Side-chain swaps in a nanobody against a histidine kinase

The starting design was a nanobody (VHH) modelled against a histidine kinase from Pseudomonadota, possibly a single domain of it, where it sat across several strands and their neighbouring loops. Nothing was measured at the bench: both the structures and the changes in binding are computer predictions.

Target: MNVFYLFFGDFIARKVRANVEQTRIQACFDYDSIHVCIYYLVENAAKYTRSNSDFSVSVSQSPDGLVDIRFVMESLAVKPEEQDLIFEEGFSGSNAIDAKLNGAGLGLYLARSMARINYGNLNVLAGPPFRYSQYARNTFVLTLPGK

Starting nanobody: QVQLVESGGGLVQAGGSLRLSCAASGRTSSIERMGWFRQAQGKEREFVATILFSGDITYYTNSVKGRFTISRDDATNTVYLQMNSLKPEDTAIYYCAAVALDSPSGGGGGKIYDYWGQGTQVTVSS

Folding the sequences together gives this model.
Amino acid sequence: MNVFYLFFGDFIARKVRANVEQTRIQACFDYDSIHVCIYYLVENAAKYTRSNSDFSVSVSQSPDGLVDIRFVMESLAVKPEEQDLIFEEGFSGSNAIDAKLNGAGLGLYLARSMARINYGNLNVLAGPPFRYSQYARNTFVLTLPGK
Amino acid sequence: QVQLVESGGGLVQAGGSLRLSCAASGRTSSIERMGWFRQAQGKEREFVATILFSGDITYYTNSVKGRFTISRDDATNTVYLQMNSLKPEDTAIYYCAAVALDSPSGGGGGKIYDYWGQGTQVTVSS
């Protein structure tokens, strides 16, 4: 947990207010690959996050013993039909393309790949766009086995 | 909303096999994972097995590893629990459950299984 605070410092200082939950919940993962997963997830967030918005990280454990790390942000809306596609190699969301913010389409693909080699997954819950806005409340969920 | 309907329960002799099915209907595109829980008489409901829809990654409680297999058919939104080498200790009501990312608690409640079937009885006689 303490490593997440160090990693987020540089990214979050770009005018996104961070709120990271402290927890004693334990997960089973390889540190280096999950560090890469979170790096690409947060880099993607910094690219698409609304200026002067909140970013929060919370942790919970389900009855099946799986651990979920939720990254809640205000970022470019993700169309419902694109929610799984944004994790595919080379895919960029249509709103990112329209805003000319798209890259090679690899960041979220790599993030999900790192989650999966840890026997977990990475998903997004895309909120509806805010009224008169290209932004929405998006939640990225990193799922890992618990200890 | 998601509706879950279990089937395949029944009475079987120890050492036998059963296959449980859980058909999901409604807003199934948001389902992130489905699993099976069981509750024996007088005991707390316990986790049995789950499958993550992305990648079909499976998890099992220790007492069923090697005997139970969870699988799914993404064309029909149906999840199966193949139960082999059944023991009297496996006797319980088996519940299908789902986690959906757009559930009422999904945005704020973590990975809570929000959707449950009505359960199917599995009885293993000695």
């Amino acid at each position: 947990m303490n490593v997440f605070y160090l990693f987020f410092g540089d990214f979050i200082a770009r005018k996104v207010r961070a709120n990271v939950e402290q927890t004693r919940i334990q997960a089973c993962f390889d540190y280096d690959s999950i560090h890469v997963c979170i790096y690409y997830l947060v880099e993607n967030a910094a690219k698409y996050t609304r200026s002067n918005s909140d970013f929060s990280v919370s942790v919970s454990q389900s009855p099946d013993g799986l651990v979920d790390i939720r990254f809640v942000m205000e970022s470019l809306a993700v169309k419902p039909e694109e929610q799984d596609l944004i994790f595919e190699e080379g895919f960029s969301g249509s709103n990112a393309i329209d805003a000319k913010l798209n890259g090679a389409g690899l960041g979220l693909y790599l993030a999900r790949s790192m989650a999966r080699i840890n026997y977990g997954n990475l998903n997004v819950l895309a909120g509806p766009p805010f009224r008169y806005s290209q932004y929405a409340r998006n939640t990225f969920v990193l799922t890992l086995p618990g200890k | 909303q998601v509706q879950l309907v279990e089937s395949g329960g029944g009475l079987v002799q120890a050492g036998g096999s059963l296959r449980l099915s859980c058909a999901a209907s409604g807003r199934t595109s948001s389902i992130e994972r489905m699993g099976w829980f069981r509750q024996a008489q007088g005991k707390e409901r316990e986790f049995v097995a789950t499958i993550l829809f992305s990648g079909d990654i499976t998890y099992y409680t220790n007492s069923v590893k090697g005997r139970f297999t969870i699988s799914r058919d993404d064309a029909t939104n149906t999840v199966y629990l193949q139960m082999n080498s059944l023991k009297p200790e496996d006797t319980a009501i088996y519940y299908c459950a789902a986690v959906a990312l757009d559930s009422p608690s999904g945005g704020g409640g973590g990975k809570i299984y929000d959707y449950w079937g009505q359960g199917t009885q599995v009885t293993v006689s000695s």

Numbering runs sequentially along each chain and follows no antibody scheme. In CDR1, R33 formed salt bridges with target D64 and D68, hydrogen-bonded to target S62 and lay against target L66. Framework F37 and F47 rested on target P63 and D64. In CDR2, S54 hydrogen-bonded to target R116 and N121, while Y59 met target L66, P145 and the Y119 backbone. In CDR3, L101 covered target N123 and L125, the G106 backbone bonded to target R70, and Y113 bonded to target D64.

1. G106S left predicted binding essentially unchanged. The backbone hydrogen bond to target R70 faded, while binder S54 picked up bonds to target D84, R112 and N121, perhaps offsetting the loss. The starting design remained the parent sequence.

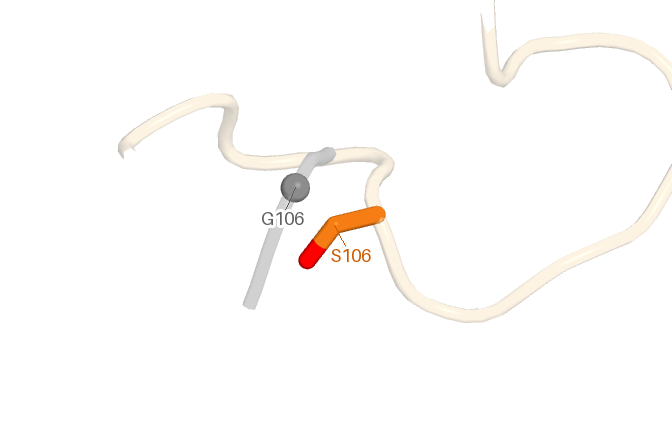
G106S, with no target residue near enough to draw; close-ups show old side chains in gray, new ones in orange and target residues in blue. Dashes in these pictures mark polar contacts in a single prediction; a bond that most other predictions lack is treated as absent in the text.

2. G55P, I57V, L101I and G106W together came out about level in the prediction and were not kept. W106 retained the bond to target R70 and added contact with target L125 and V141, and P55 leaned on target R116. However, I101 lost target N123, and V57 stayed peripheral. Gains and losses may have cancelled.

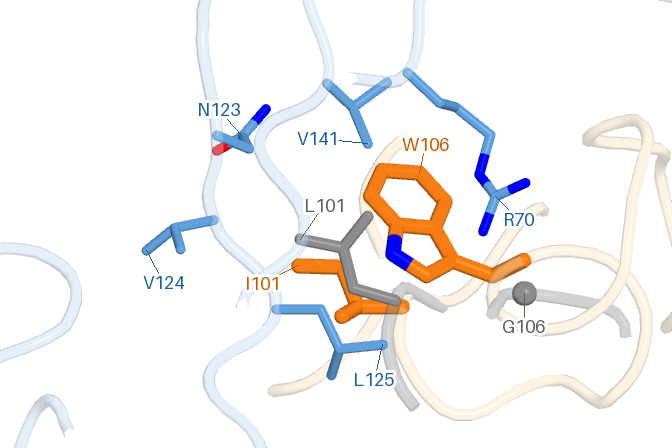
G106W and L101I beside target R70, N123, V124, L125 and V141.

3. S54V was predicted to bind more weakly. Serine had hydrogen-bonded to target R116 and N121, and the variant could not be placed reliably. Valine's branched, nonpolar side chain offers no hydrogen bonds, so it probably suited this polar patch poorly.

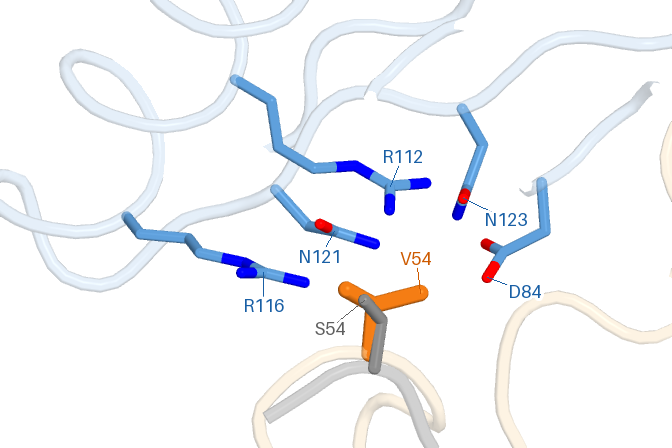
S54V among target D84, R112, R116, N121 and N123.

4. With R33Y, computed binding went down, and no dependable binding mode emerged. Tyrosine can stack and hydrogen-bond, but it lacks the positive charge that paired with target D64 and D68, a likely reason for the drop.

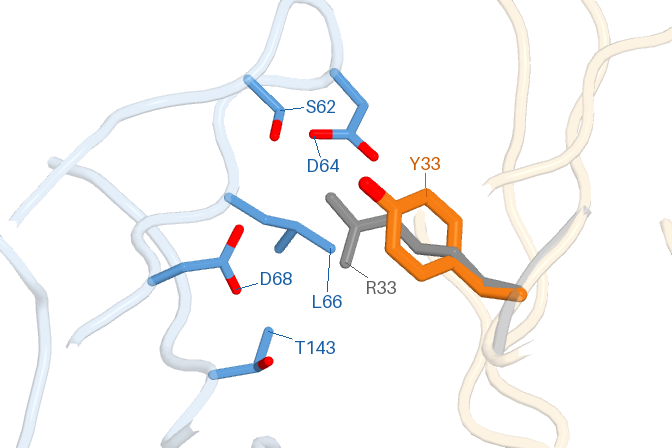
R33Y overlaid on the earlier pose, with target S62, D64, L66 and D68.

5. R33H also came out behind in the prediction, its position on the target uncertain. Histidine is shorter than arginine and mostly uncharged at neutral pH, so it presumably could not bridge the two target aspartates.

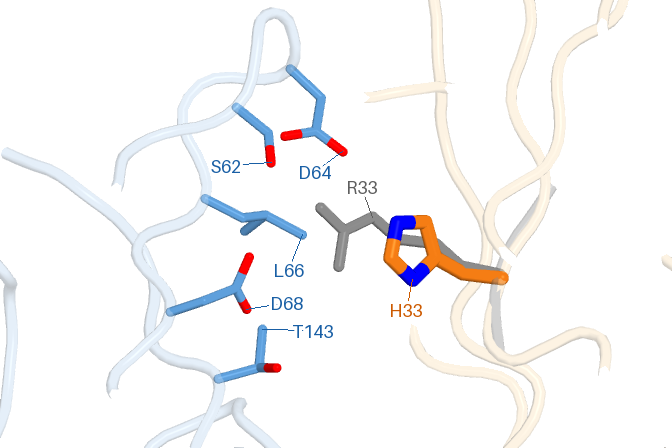
R33H overlaid on the earlier pose, near target S62, D64, L66 and D68.

6. T50D weakened the modelled interaction. Threonine had only grazed target D64 and L66, yet the variant found no convincing fit. Placing a carboxylate near target D64 may have introduced repulsion.

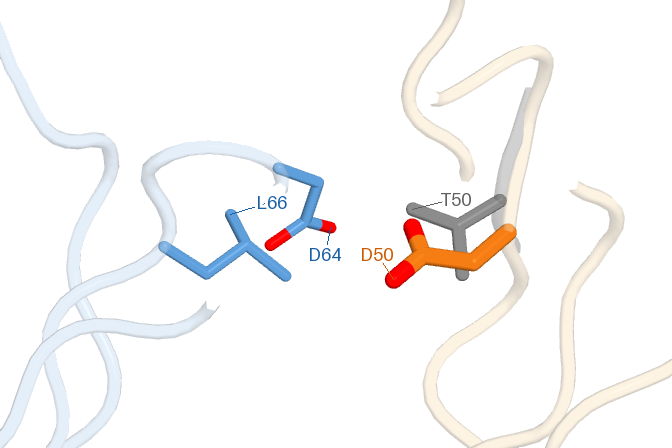
T50D next to target D64 and L66.

7. K111Y improved predicted binding and entered the parent sequence. Lysine had merely brushed target S62, P63 and S60. Tyrosine lay across target D68, N123, L125 and V141 and hydrogen-bonded to that asparagine, although binder R33 lost its bond to target S62 in this model. A ring tipped with a hydroxyl seems well matched to this partly greasy, partly polar strand surface.

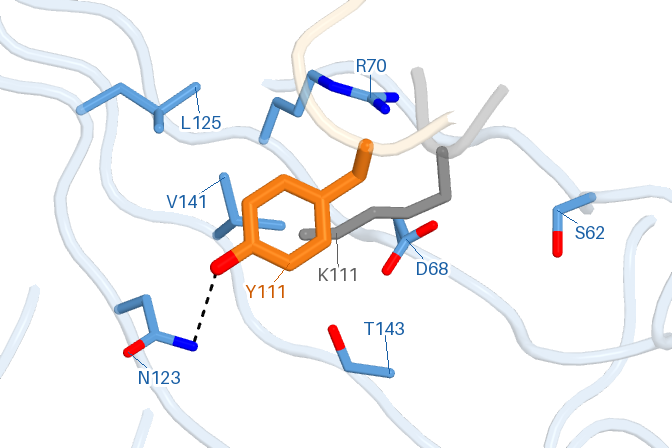
K111Y with target S62, D68, N123, L125 and V141.

8. L101I, this time alone, was predicted to bind more tightly and was carried forward. Isoleucine kept contact with target N123 but gave up target L125, while the backbones of binder G110 and Y111 gained hydrogen bonds to target R70. The benefit may have come from how CDR3 settled. The same swap had brought no net gain in variant 2, where it had other companions and no Y111.

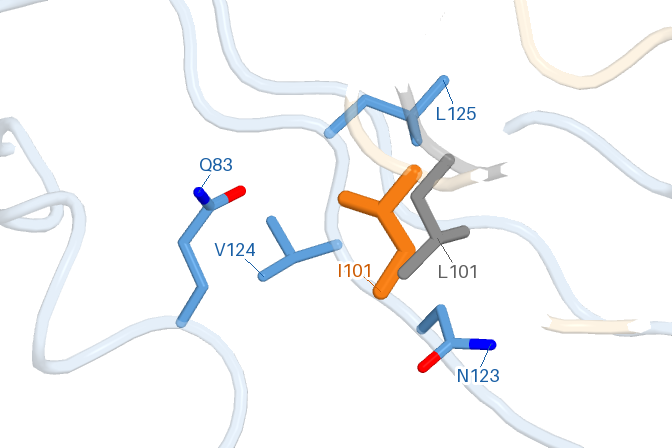
L101I beside target Q83, N123, V124 and L125.

9. Y111T reduced predicted binding. Threonine made no lasting contact where the ring had spanned the strands, and the nanobody shifted. Binder F47 came off target P63 and L52 off target G120, while S54 traded packing for a hydrogen bond at target N121. Threonine was probably too short to stand in for tyrosine.

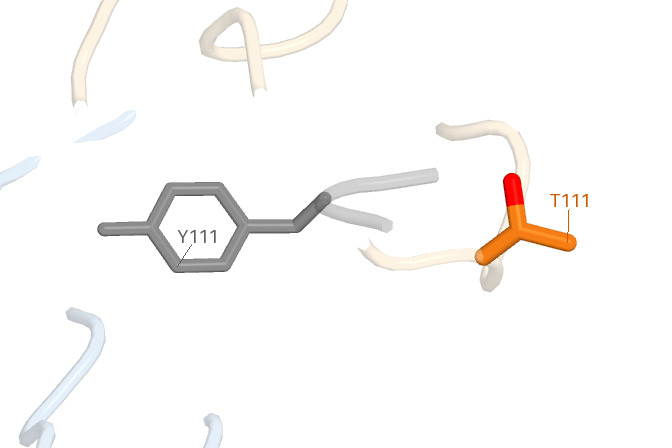
Y111T, with the old binder overlaid on the new pose and no target residue near enough to draw.

10. After S54N, the modelled interaction got weaker. Asparagine kept the hydrogen bond to target R116 and the contact with target N121, so the local contacts do not explain the result. The cost may have lain farther away, where binder F47 lost target P63 and I101 lost target N123.

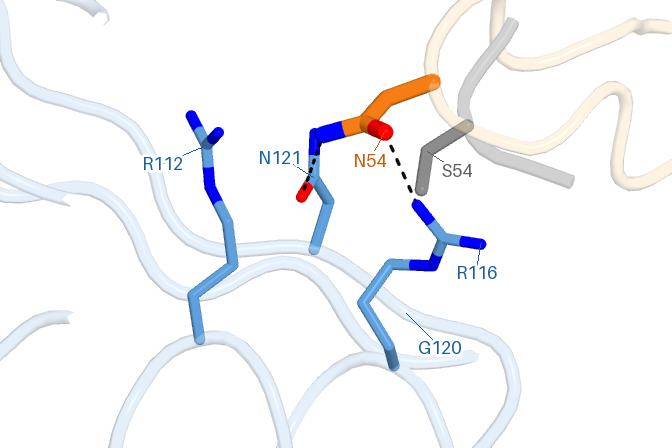
S54N among target R112, R116, G120 and N121.

11. R33T, L52G, Y111S and Y113W together fell far behind in the prediction, with no trustworthy placement. The swaps removed the arginine's salt bridges, the leucine touching target G120 and the ring on the strands, and replaced a hydrogen-bonding partner of target D64. The blame cannot be divided among them.

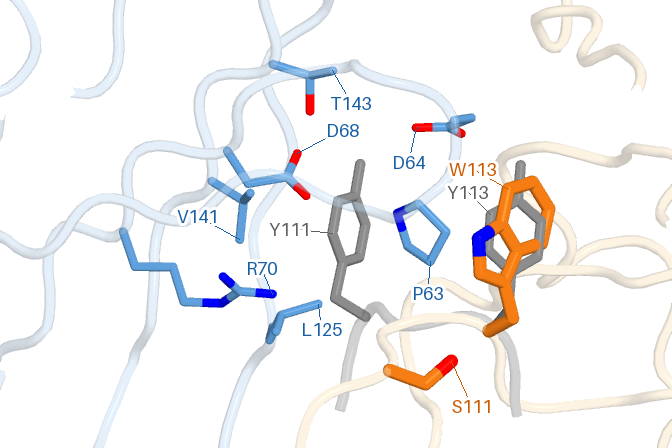
Y111S and Y113W overlaid on the earlier pose, with target D64, D68, R70 and L125.

12. Combining E32R, R33L, I101T and Y111I sent computed binding sharply down and left the complex ill defined. Leucine cannot form salt bridges, and isoleucine lacks the hydroxyl that could bond to target N123. A new arginine next door, at binder position 32, did not rescue the set.

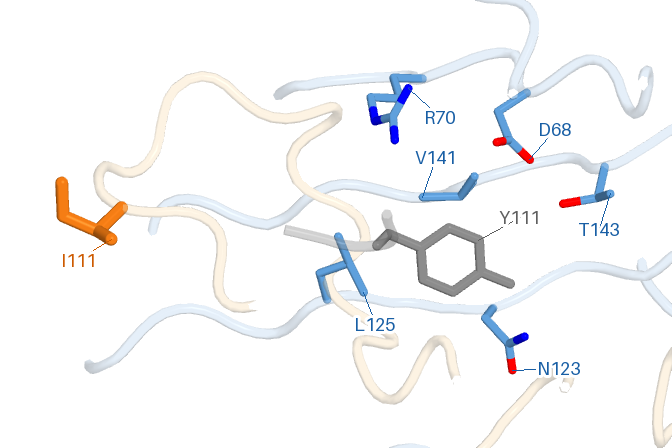
Y111I overlaid on the earlier pose, near target D68, N123, L125 and V141.

13. The variant with R33I, L52F, Y111W and Y113F was predicted to bind much more weakly, and its docking was unresolved. Binder positions 111 and 113 stayed aromatic but lost their hydroxyls, and position 33 lost its charge. Hydrophobic bulk apparently could not replace the polar links to target D64, D68 and N123.

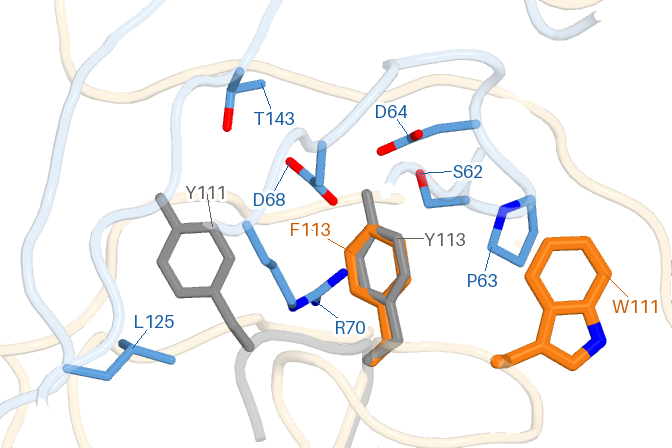
Y111W and Y113F overlaid on the earlier pose, with target D64, D68, R70 and L125.

14. E32F, T50I, S54G and G110E greatly reduced predicted binding, and no credible arrangement appeared even with binder R33 and Y111 intact. In the parent sequence, T50 had sat against target D64, S54 had bonded to target R116, and the G110 backbone to target R70. Lost polarity, crowding or a less flexible CDR3 could each have contributed.

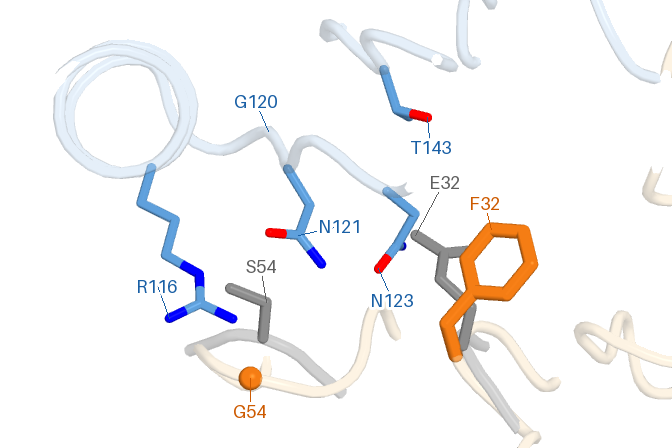
S54G and E32F overlaid on the earlier pose, near target R116, N121, N123 and T143.

15. With R33E, I57F, G107I and Y111D, the modelled interaction became far weaker and its geometry unreliable. Two side chains that had contacted target D68 were now acidic, making repulsion plausible. The extra bulk near target Y119 and L125 could not be judged separately.

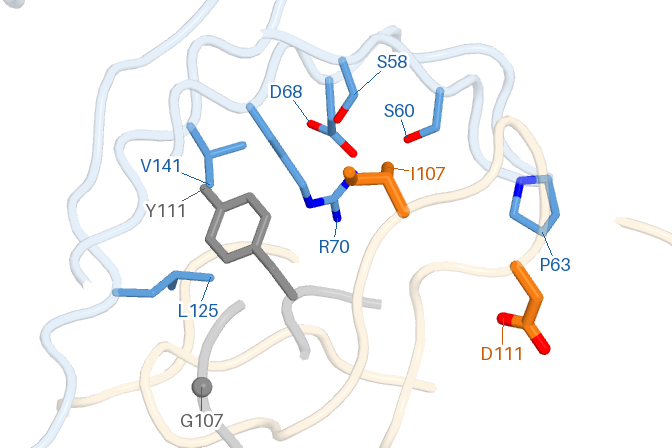
Y111D and G107I overlaid on the earlier pose, with target D68, R70, L125 and V141.

16. E32N, F53W, S54N and I112A came out ahead in the prediction, and all were kept. The nanobody shifted. Where E32 had hardly reached the surface, N32 hydrogen-bonded to target N123 and T143 and touched target V141. F53 had made no consistent contact, but W53 formed backbone hydrogen bonds with target N121 and N123. N54 met target D84 and bonded to target R116, N121 and N123, while A112 stayed marginal. Binder A100 took over from G110 at target R70, and S30 and L52 gained contacts as F47 and Y59 lost some. Since S54N alone had been unfavourable, its effect may depend on its neighbours, and no single swap can take the credit.

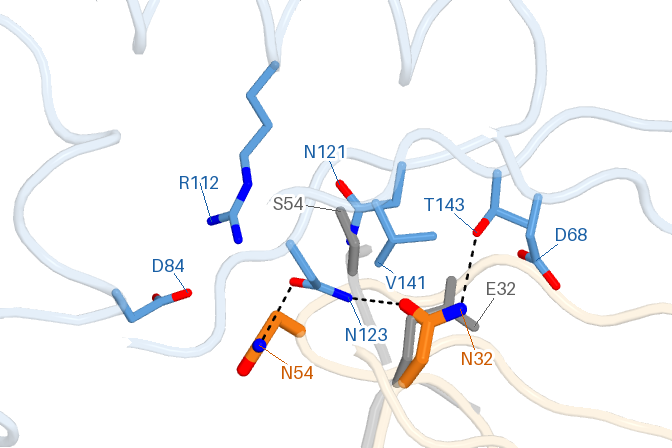
S54N and E32N with target D84, N121, N123, V141 and T143, the old binder overlaid on the new pose.

Variant 16 was the best design overall, predicted to bind far more tightly than the start and with a confidently modelled interface. It carried E32N, F53W, S54N, L101I, K111Y and I112A.

Final nanobody: QVQLVESGGGLVQAGGSLRLSCAASGRTSSINRMGWFRQAQGKEREFVATILWNGDITYYTNSVKGRFTISRDDATNTVYLQMNSLKPEDTAIYYCAAVAIDSPSGGGGGYAYDYWGQGTQVTVSS

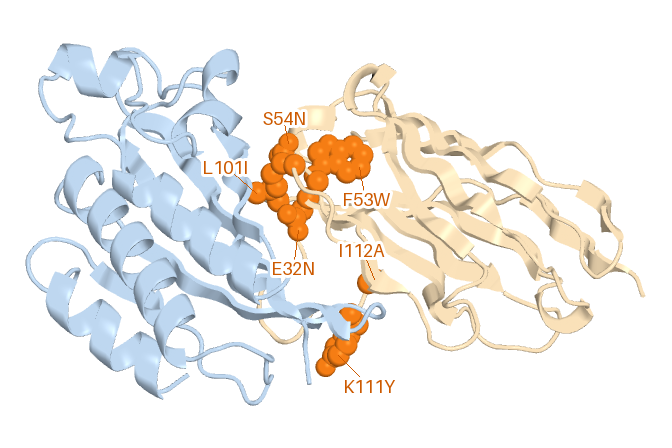
The final complex, with the target pale blue, the binder pale orange and side chains that differ from the start as orange spheres.

For this target, the predictions favor arginine at binder position 33, facing target D64 and D68, with F37, F47, Y59 and Y113 retained around that region. Near target N121, N123 and T143 they favor neutral hydrogen-bonding groups: serine at binder position 54, or N54 together with N32, W53 and A112. In CDR3 they favor I101, which finally lay over target L125, V141 and their neighbours, and a backbone able to reach target R70. Tyrosine was preferred to lysine or threonine at binder position 111, although it was not among the final model's main contacts.

The predictions argue against removing the charge at binder position 33, placing acids near target D64 or D68, and trading polar partners for purely greasy side chains.